Biochemist: The target is a CBS domain-containing protein from Ignisphaera: MVLKMLKAFDVMVPNPIQVKASITVFEAIKTMEKYNIASLIVVDEGDVVLGVVTAKDLILRVFAKGLDPRNTRIVDIVSRPVTVVEPDTLLKDVINLMIGTGHGHIPVINKSGKAIGIVTIDDILKFVPELLELVEVKK

The starting nanobody, numbered sequentially, is: QLQLVESGGGLVQAGGSMRLSCAASGSSSTYLMGWHRQAPGKQRELVAAITRVGTVYDDSVKGRFTISRDNTKNTVYLQMNSLKVEDTAVYYCARLVLSGNGKIYWGQGTQVTVSS

Co-folded model of the target and the binder:
Amino acid sequence: MVLKMLKAFDVMVPNPIQVKASITVFEAIKTMEKYNIASLIVVDEGDVVLGVVTAKDLILRVFAKGLDPRNTRIVDIVSRPVTVVEPDTLLKDVINLMIGTGHGHIPVINKSGKAIGIVTIDDILKFVPELLELVEVKK
Amino acid sequence: QLQLVESGGGLVQAGGSMRLSCAASGSSSTYLMGWHRQAPGKQRELVAAITRVGTVYDDSVKGRFTISRDNTKNTVYLQMNSLKVEDTAVYYCARLVLSGNGKIYWGQGTQVTVSS
Repeated sequence: MVLKMLKAFDVMVPNPIQVKASITVFEAIKTMEKYNIASLIVVDEGDVVLGVVTAKDLILRVFAKGLDPRNTRIVDIVSRPVTVVEPDTLLKDVINLMIGTGHGHIPVINKSGKAIGIVTIDDILKFVPELLELVEVKK
Repeated sequence: QLQLVESGGGLVQAGGSMRLSCAASGSSSTYLMGWHRQAPGKQRELVAAITRVGTVYDDSVKGRFTISRDNTKNTVYLQMNSLKVEDTAVYYCARLVLSGNGKIYWGQGTQVTVSS
């Protein structure tokens, strides 16, 4: 019962690191290393979420193609369409969305399309021991 | 300047195994490293890559090839098992480096030839 009530807001990392669409891949990687994070939220000039860039995206879309990180804009490698959720989205629905899309980094957005948090598979894994303890061993 | 030194290539029969090594000389802050290959008449393609958080393999090599690293030797490895004739290519190690100018550094390549 309690596990069924968890929402994206309950498990998200608030105030995620965001970058503007116009920065280079090199600048994005430097930001990821500065903050020790595996993903960045990419936003437009109005801070509306355009997408997410992950370490896997960097491998597949930059490294695999031999692109120059200093001459490649981050917006050109963003995964589209972007997968997002709202803070009231049930955790089970976030997990199902991750499974269905293959996306493990999902921004939590407000009604204006701005990021207020991010949910990752690693964050969900932090709750696995508690989730297992809360699941009743059925009869 | 980062220099990449590849070794381990050569001739092998189909079904055989081979391990490639790539040692880096020079101090660098490496973000990711891996292997590409270029078969005759084809474009260079990713084979495998490794970061702090995971690995990626081309579908054609999954289950047969394993990328690994030894940070104490600043070296990346590609263990190639169950080799097929279509694996014949020049194999290049590569690194995306954060220090300096932030470009991808390439080795000179090592030939792998798989005979039937």

Structural biologist: All structures and binding effects here are computed, not measured, and may be mistaken.

Biochemist: True or false: the nanobody with Gly34Leu + Lys103Met binds about as well as the start?

Structural biologist: False; predicted binding is far worse. Originally, Gly34 in CDR1 grazes target Phe63, while Lys103 in CDR3 makes no lasting contact. The candidate cannot be placed reliably. Leucine may crowd Phe63, but the two mutations are not separated.

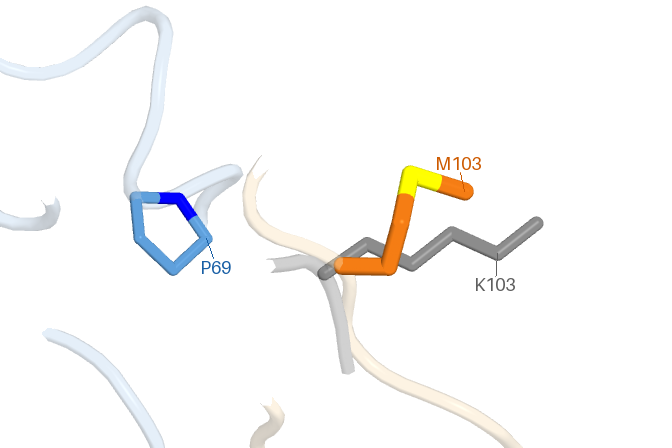
Lys103Met overlaid on the earlier pose near target Pro69, with the old side chain gray, the new orange and the target blue. Only one of the repeated predictions is pictured each time, with dashes for its possible hydrogen bonds; the description keeps to bonds found in a majority of the models.

Biochemist: Does it bind better with Val53Thr + Leu96Ile?

Structural biologist: No, it is predicted to bind worse. In the incumbent, still the starting design, Val53 brushes target Ala55 and CDR3's Leu96 rests against target Ile29 and Pro69. The new pose is uncertain. Isoleucine branches nearer the backbone and might fit less well, though threonine could also matter.

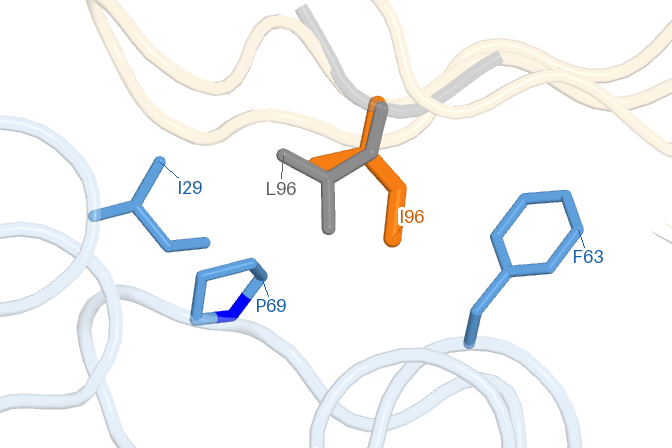
Leu96Ile overlaid on the earlier pose, with target Ile29, Phe63 and Pro69.

Biochemist: Should Asn101His keep, gain or lose binding?

Structural biologist: It likely keeps it. This CDR3 residue stops packing against target Arg70 but retains their backbone hydrogen bond, which plausibly depends little on the side chain. The incumbent stays.

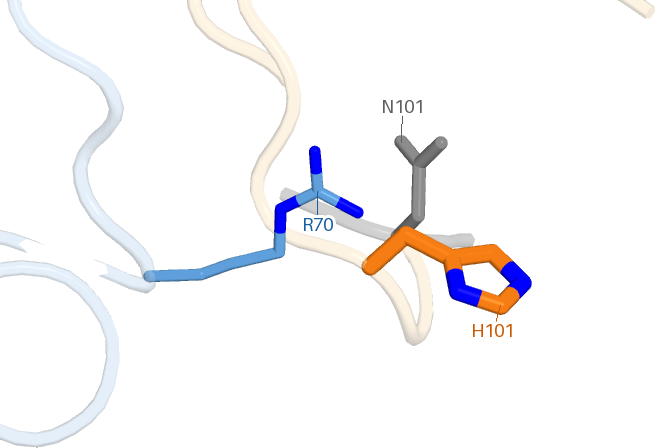
Asn101His beside target Arg70.

Biochemist: Ala94Met leaves binding about equal. True or false?

Structural biologist: False; modelled binding is worse. Ala94 in CDR3 sits against target Phe63, and methionine yields no dependable pose. I suspect there is little room beside the ring for more than a methyl group.

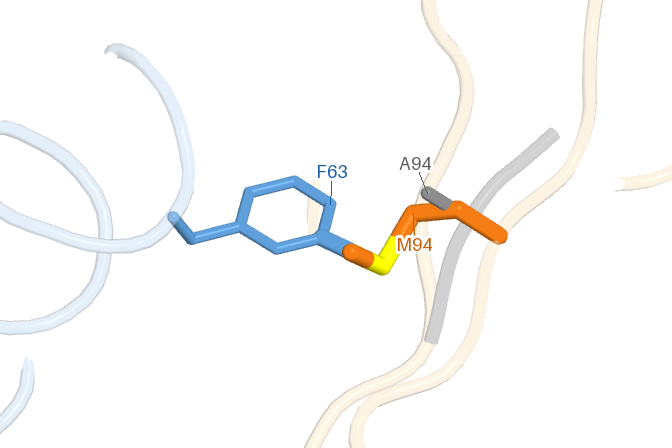
Ala94Met beside target Phe63.

Biochemist: Does Met33Ser improve binding?

Structural biologist: Yes, predicted binding is better, and this becomes the incumbent. Both methionine and the smaller, polar serine only skim target Phe63 from CDR1, so the contacts do not explain the gain.

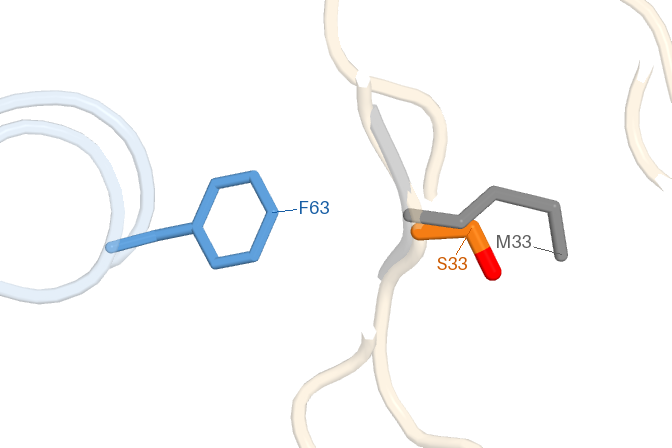
Met33Ser near target Phe63.

Biochemist: Is Arg52Leu expected to keep, gain or lose binding?

Structural biologist: To lose it, by a wide margin. The incumbent's Arg52, in CDR2, forms a salt bridge with target Glu33, and both hydrogen-bonds to and lies against target Asn36. A leucine side chain offers neither charge nor hydrogen bonds, which may explain why no reliable pose emerges.

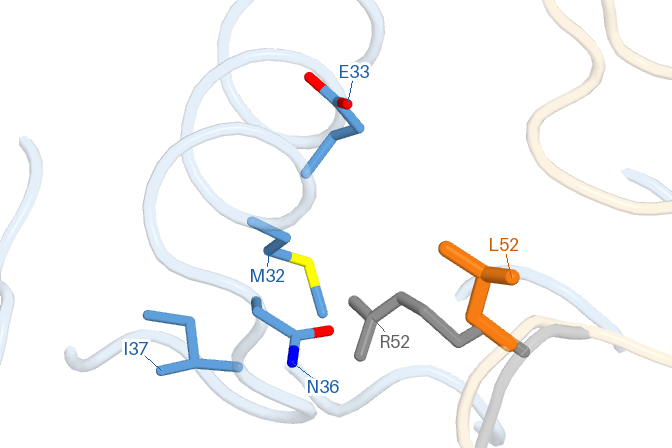
Arg52Leu with target Met32, Glu33, Asn36 and Ile37.

Biochemist: True or false: Gly34Asn matches the incumbent?

Structural biologist: False; predicted binding is far worse. Glycine lies just within reach of target Phe63, and the asparagine candidate has no clear placement. Together with the earlier leucine candidate, this suggests that a side chain here, polar or greasy, crowds the interface or disturbs the nanobody's fold.

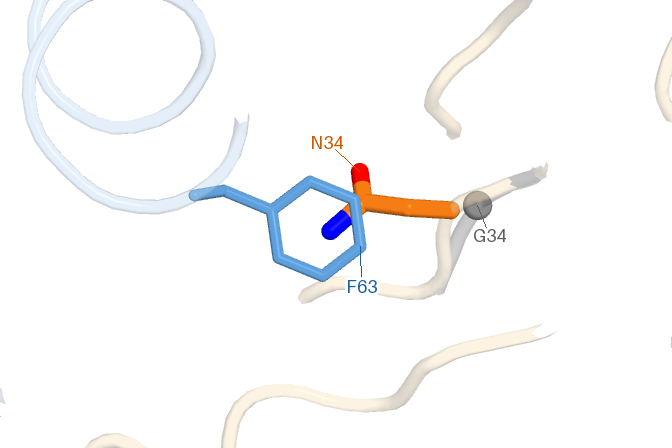
Gly34Asn overlaid on the earlier pose, with target Phe63.

Biochemist: Is binding better with Ala94Asp?

Structural biologist: No, far worse in the prediction, with no trustworthy pose. Where alanine meets target Phe63, aspartate would probably add the cost of burying a charge to that of extra bulk.

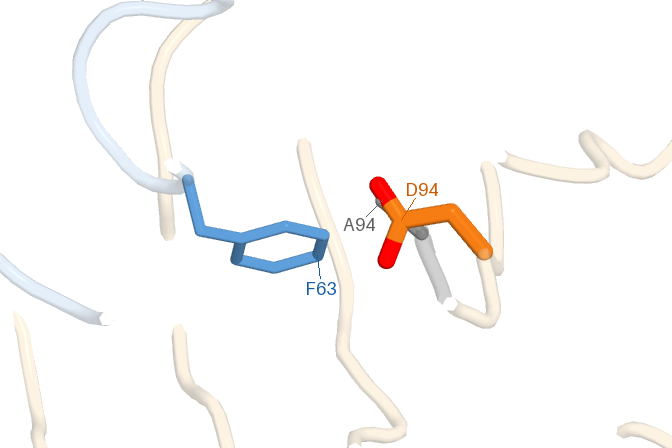
Ala94Asp beside target Phe63.

Biochemist: What is expected of Tyr31Ser?

Structural biologist: A large loss of binding is likely. Tyr31 in CDR1 spans target Ile29, Glu33 and Leu58. The candidate's placement is unresolved, but serine seems too short to cover the surface the ring does.

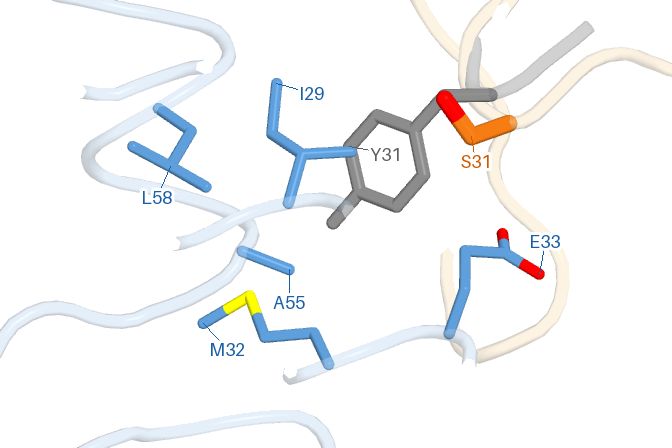
Tyr31Ser with target Ile29, Glu33 and Leu58.

Biochemist: Leu96Ala + Asn101Asp binds about like the incumbent. True or false?

Structural biologist: False; computed binding is far worse, and the pose is uncertain. Leu96 bridges target Ile29 and Pro69, while Asn101 makes the backbone hydrogen bond with target Arg70. Alanine could leave a hydrophobic gap, although the new charge may contribute too.

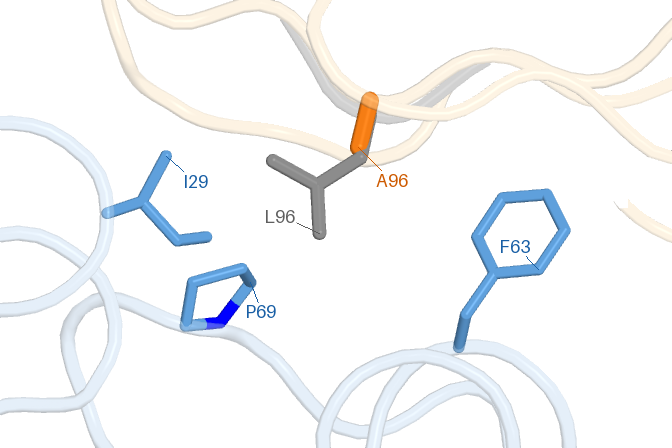
Leu96Ala with target Ile29, Phe63 and Pro69.

Biochemist: Does the nanobody bind better with Gly54Glu?

Structural biologist: Yes, it is predicted to, and the mutation joins Met33Ser in the incumbent. Gly54 in CDR2 has no stable contact, whereas glutamate lies against target Lys56 and Ile59. That added surface probably helps. Its negative charge may also suit the lysine, though no salt bridge is modelled.

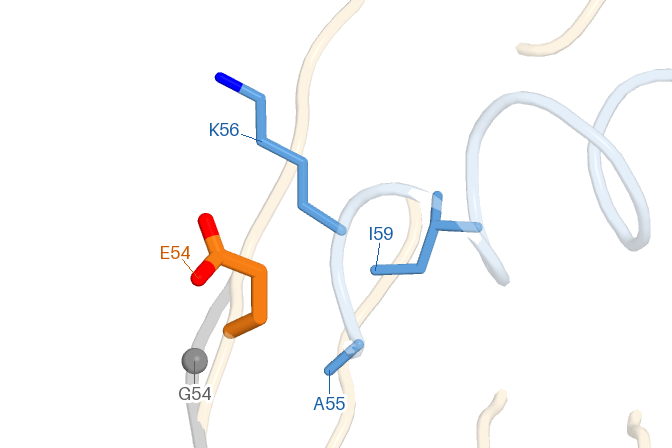
Gly54Glu with target Ala55, Lys56 and Ile59.

Biochemist: Should Ala94Leu + Leu98Asn keep, gain or lose binding?

Structural biologist: It likely loses a great deal. Ala94 meets target Phe63, and Leu98 in CDR3 covers target Ile29 and Glu33. Without a credible new pose, crowding at the first position and lost hydrophobic contact at the second are both possible causes.

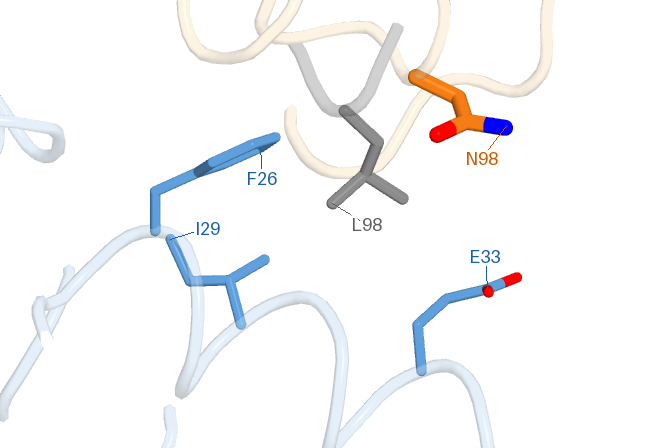
Leu98Asn with target Phe26, Ile29 and Glu33.

Biochemist: True or false: with Glu54 in the nanobody, Tyr31Ser makes little difference?

Structural biologist: False; predicted binding is again far worse. Tyrosine still contacts target Ile29, Glu33 and Leu58, and serine again gives no settled pose. The added CDR2 contacts apparently cannot make up for the ring.

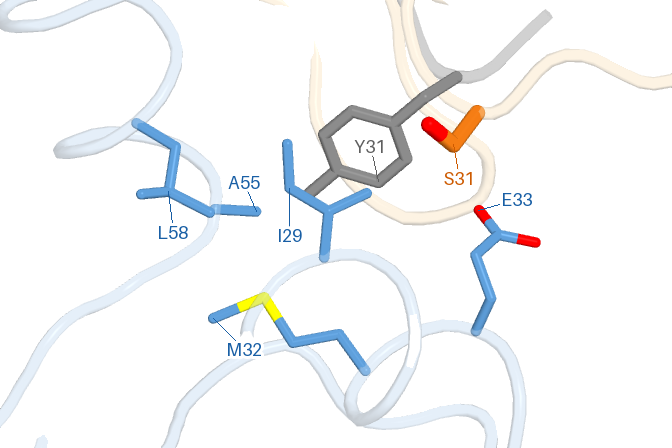
Tyr31Ser with target Ile29, Met32, Glu33, Ala55 and Leu58.

Biochemist: Does Tyr31Gln + Leu32Met bind better?

Structural biologist: No, modelled binding is far worse. Gln31 keeps target Ile29 and hydrogen-bonds to target Glu33, but gives up Leu58. The nanobody's Met32 reaches target Leu58 and Ile59 as well as leucine's partner, Phe63.

Elsewhere, nanobody Arg52, Val53 and Leu96 gain packing with target Asn36, Ala38 and Phe63, respectively. However, target Glu33 loses its Arg52 salt bridge and Leu98 contact, and target Ile59 loses Ala49. The missing ring and salt bridge may outweigh the additions, but neither mutation can be blamed alone.

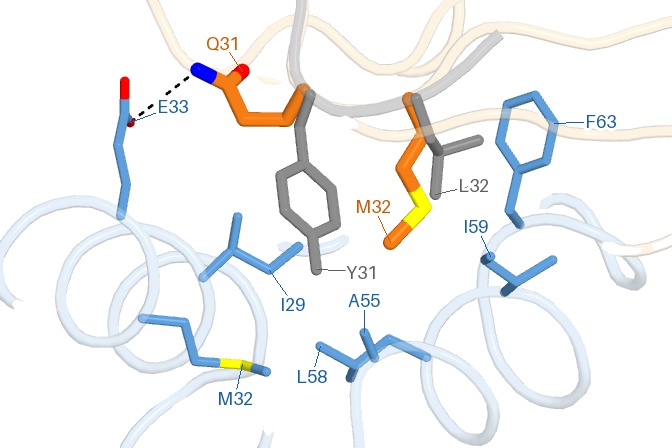
Tyr31Gln + Leu32Met with target Ile29, Glu33, Leu58, Ile59 and Phe63.

Biochemist: What is the expectation for Ser33Thr + Ala94Val?

Structural biologist: It is likely to bind far worse. Val94 still meets target Phe63, while Thr33 loses serine's faint touch on it. Glu54 picks up target Ala55, but Tyr31 leaves target Leu58 and Leu96 leaves target Ile29. The bulkier, branched pair may nudge the nanobody off those hydrophobic contacts.

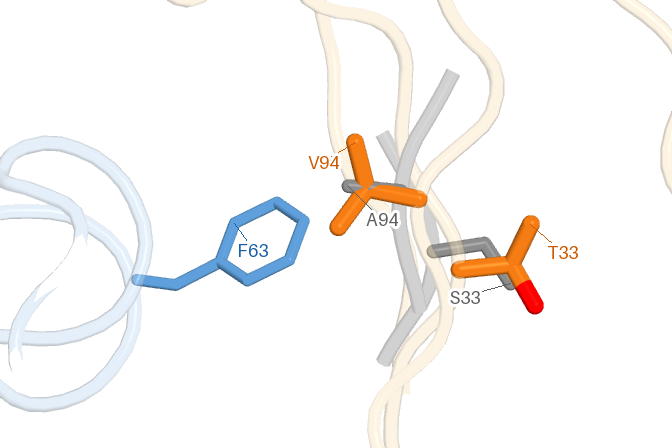
Ser33Thr + Ala94Val around target Phe63.

Biochemist: Leu32Ile + Gly100Pro and the incumbent bind about equally. True or false?

Structural biologist: False; the candidate is predicted to bind better, and both mutations are kept. In CDR1, Leu32 contacts only target Phe63, whereas Ile32 also reaches target Leu58 and Ile59. In CDR3, Gly100 brushes target Phe26, and Pro100 makes no persistent contact. Broader packing, a stiffer loop or both could be responsible.

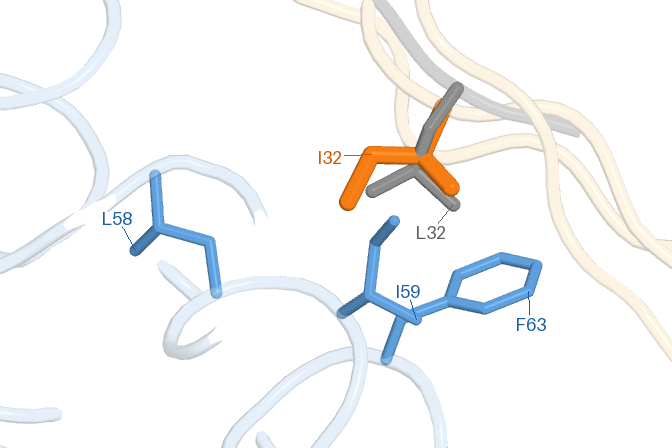
Leu32Ile with target Leu58, Ile59 and Phe63.

Biochemist: Is binding better with Arg52Lys + Leu98Met?

Structural biologist: No, it is predicted to be about the same, so the incumbent stays. Lys52 preserves the salt bridge to target Glu33 but drops the hydrogen bond to target Asn36. Met98 retains target Ile29 and Glu33 and adds Lys30. Conserving the positive charge and the hydrophobic chain seems sufficient, though opposing effects could cancel.

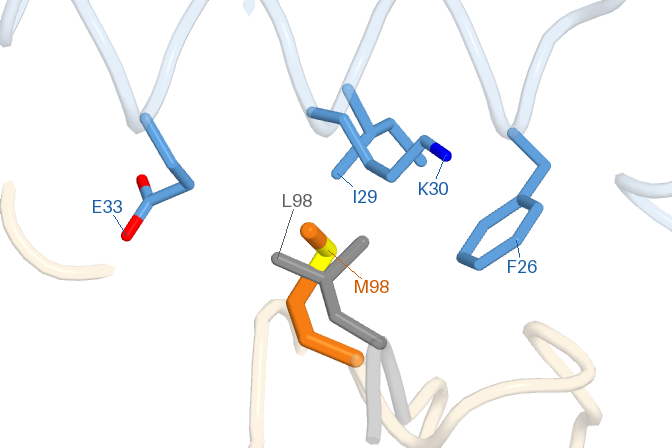
Leu98Met with target Phe26, Ile29, Lys30 and Glu33.

Biochemist: Which design ranks best overall?

Structural biologist: The one with Leu32Ile + Met33Ser + Gly54Glu + Gly100Pro, which has a confidently modelled interface and is predicted to bind far better than the start: QLQLVESGGGLVQAGGSMRLSCAASGSSSTYISGWHRQAPGKQRELVAAITRVETVYDDSVKGRFTISRDNTKNTVYLQMNSLKVEDTAVYYCARLVLSPNGKIYWGQGTQVTVSS

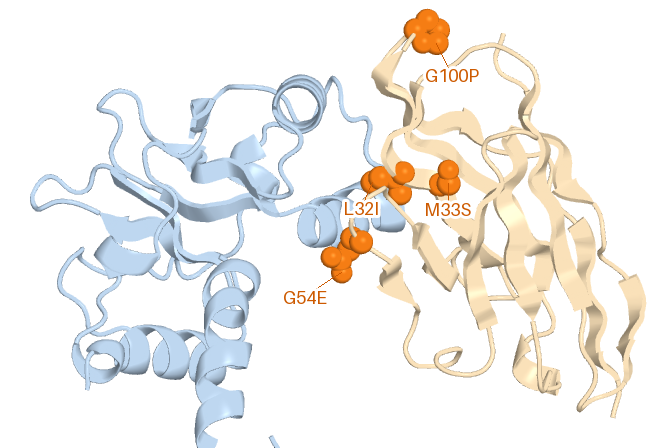
The final complex, with the target pale blue, the nanobody pale orange and side chains that differ from the start as orange spheres.

Biochemist: What does this target want from a binder?

Structural biologist: The predictions favor a close hydrophobic fit over its helices. Target Phe63 is surrounded by nanobody Ile32, Ala49, Ala94, Leu96 and Ile104, plus framework Leu46 and His36, the latter hydrogen-bonding to the target backbone at Phe63 and Ala64. Target Ile59 is covered by nanobody Ile32, Ala49, Thr51, Glu54 and Val56, and target Ile29 by Tyr31, Leu96 and Leu98.

On the nanobody, they favor tyrosine's broad ring at 31, sizeable hydrophobic chains at 96 and 98, and a positive charge at 52 facing target Glu33. Serine at 33 and glutamate at 54 each help, while Ile32 and Pro100 are supported only as a pair. They disfavor adding a side chain at 34, putting bulk or charge at 94, shrinking Tyr31 or losing the salt bridge, even when new contacts appear elsewhere.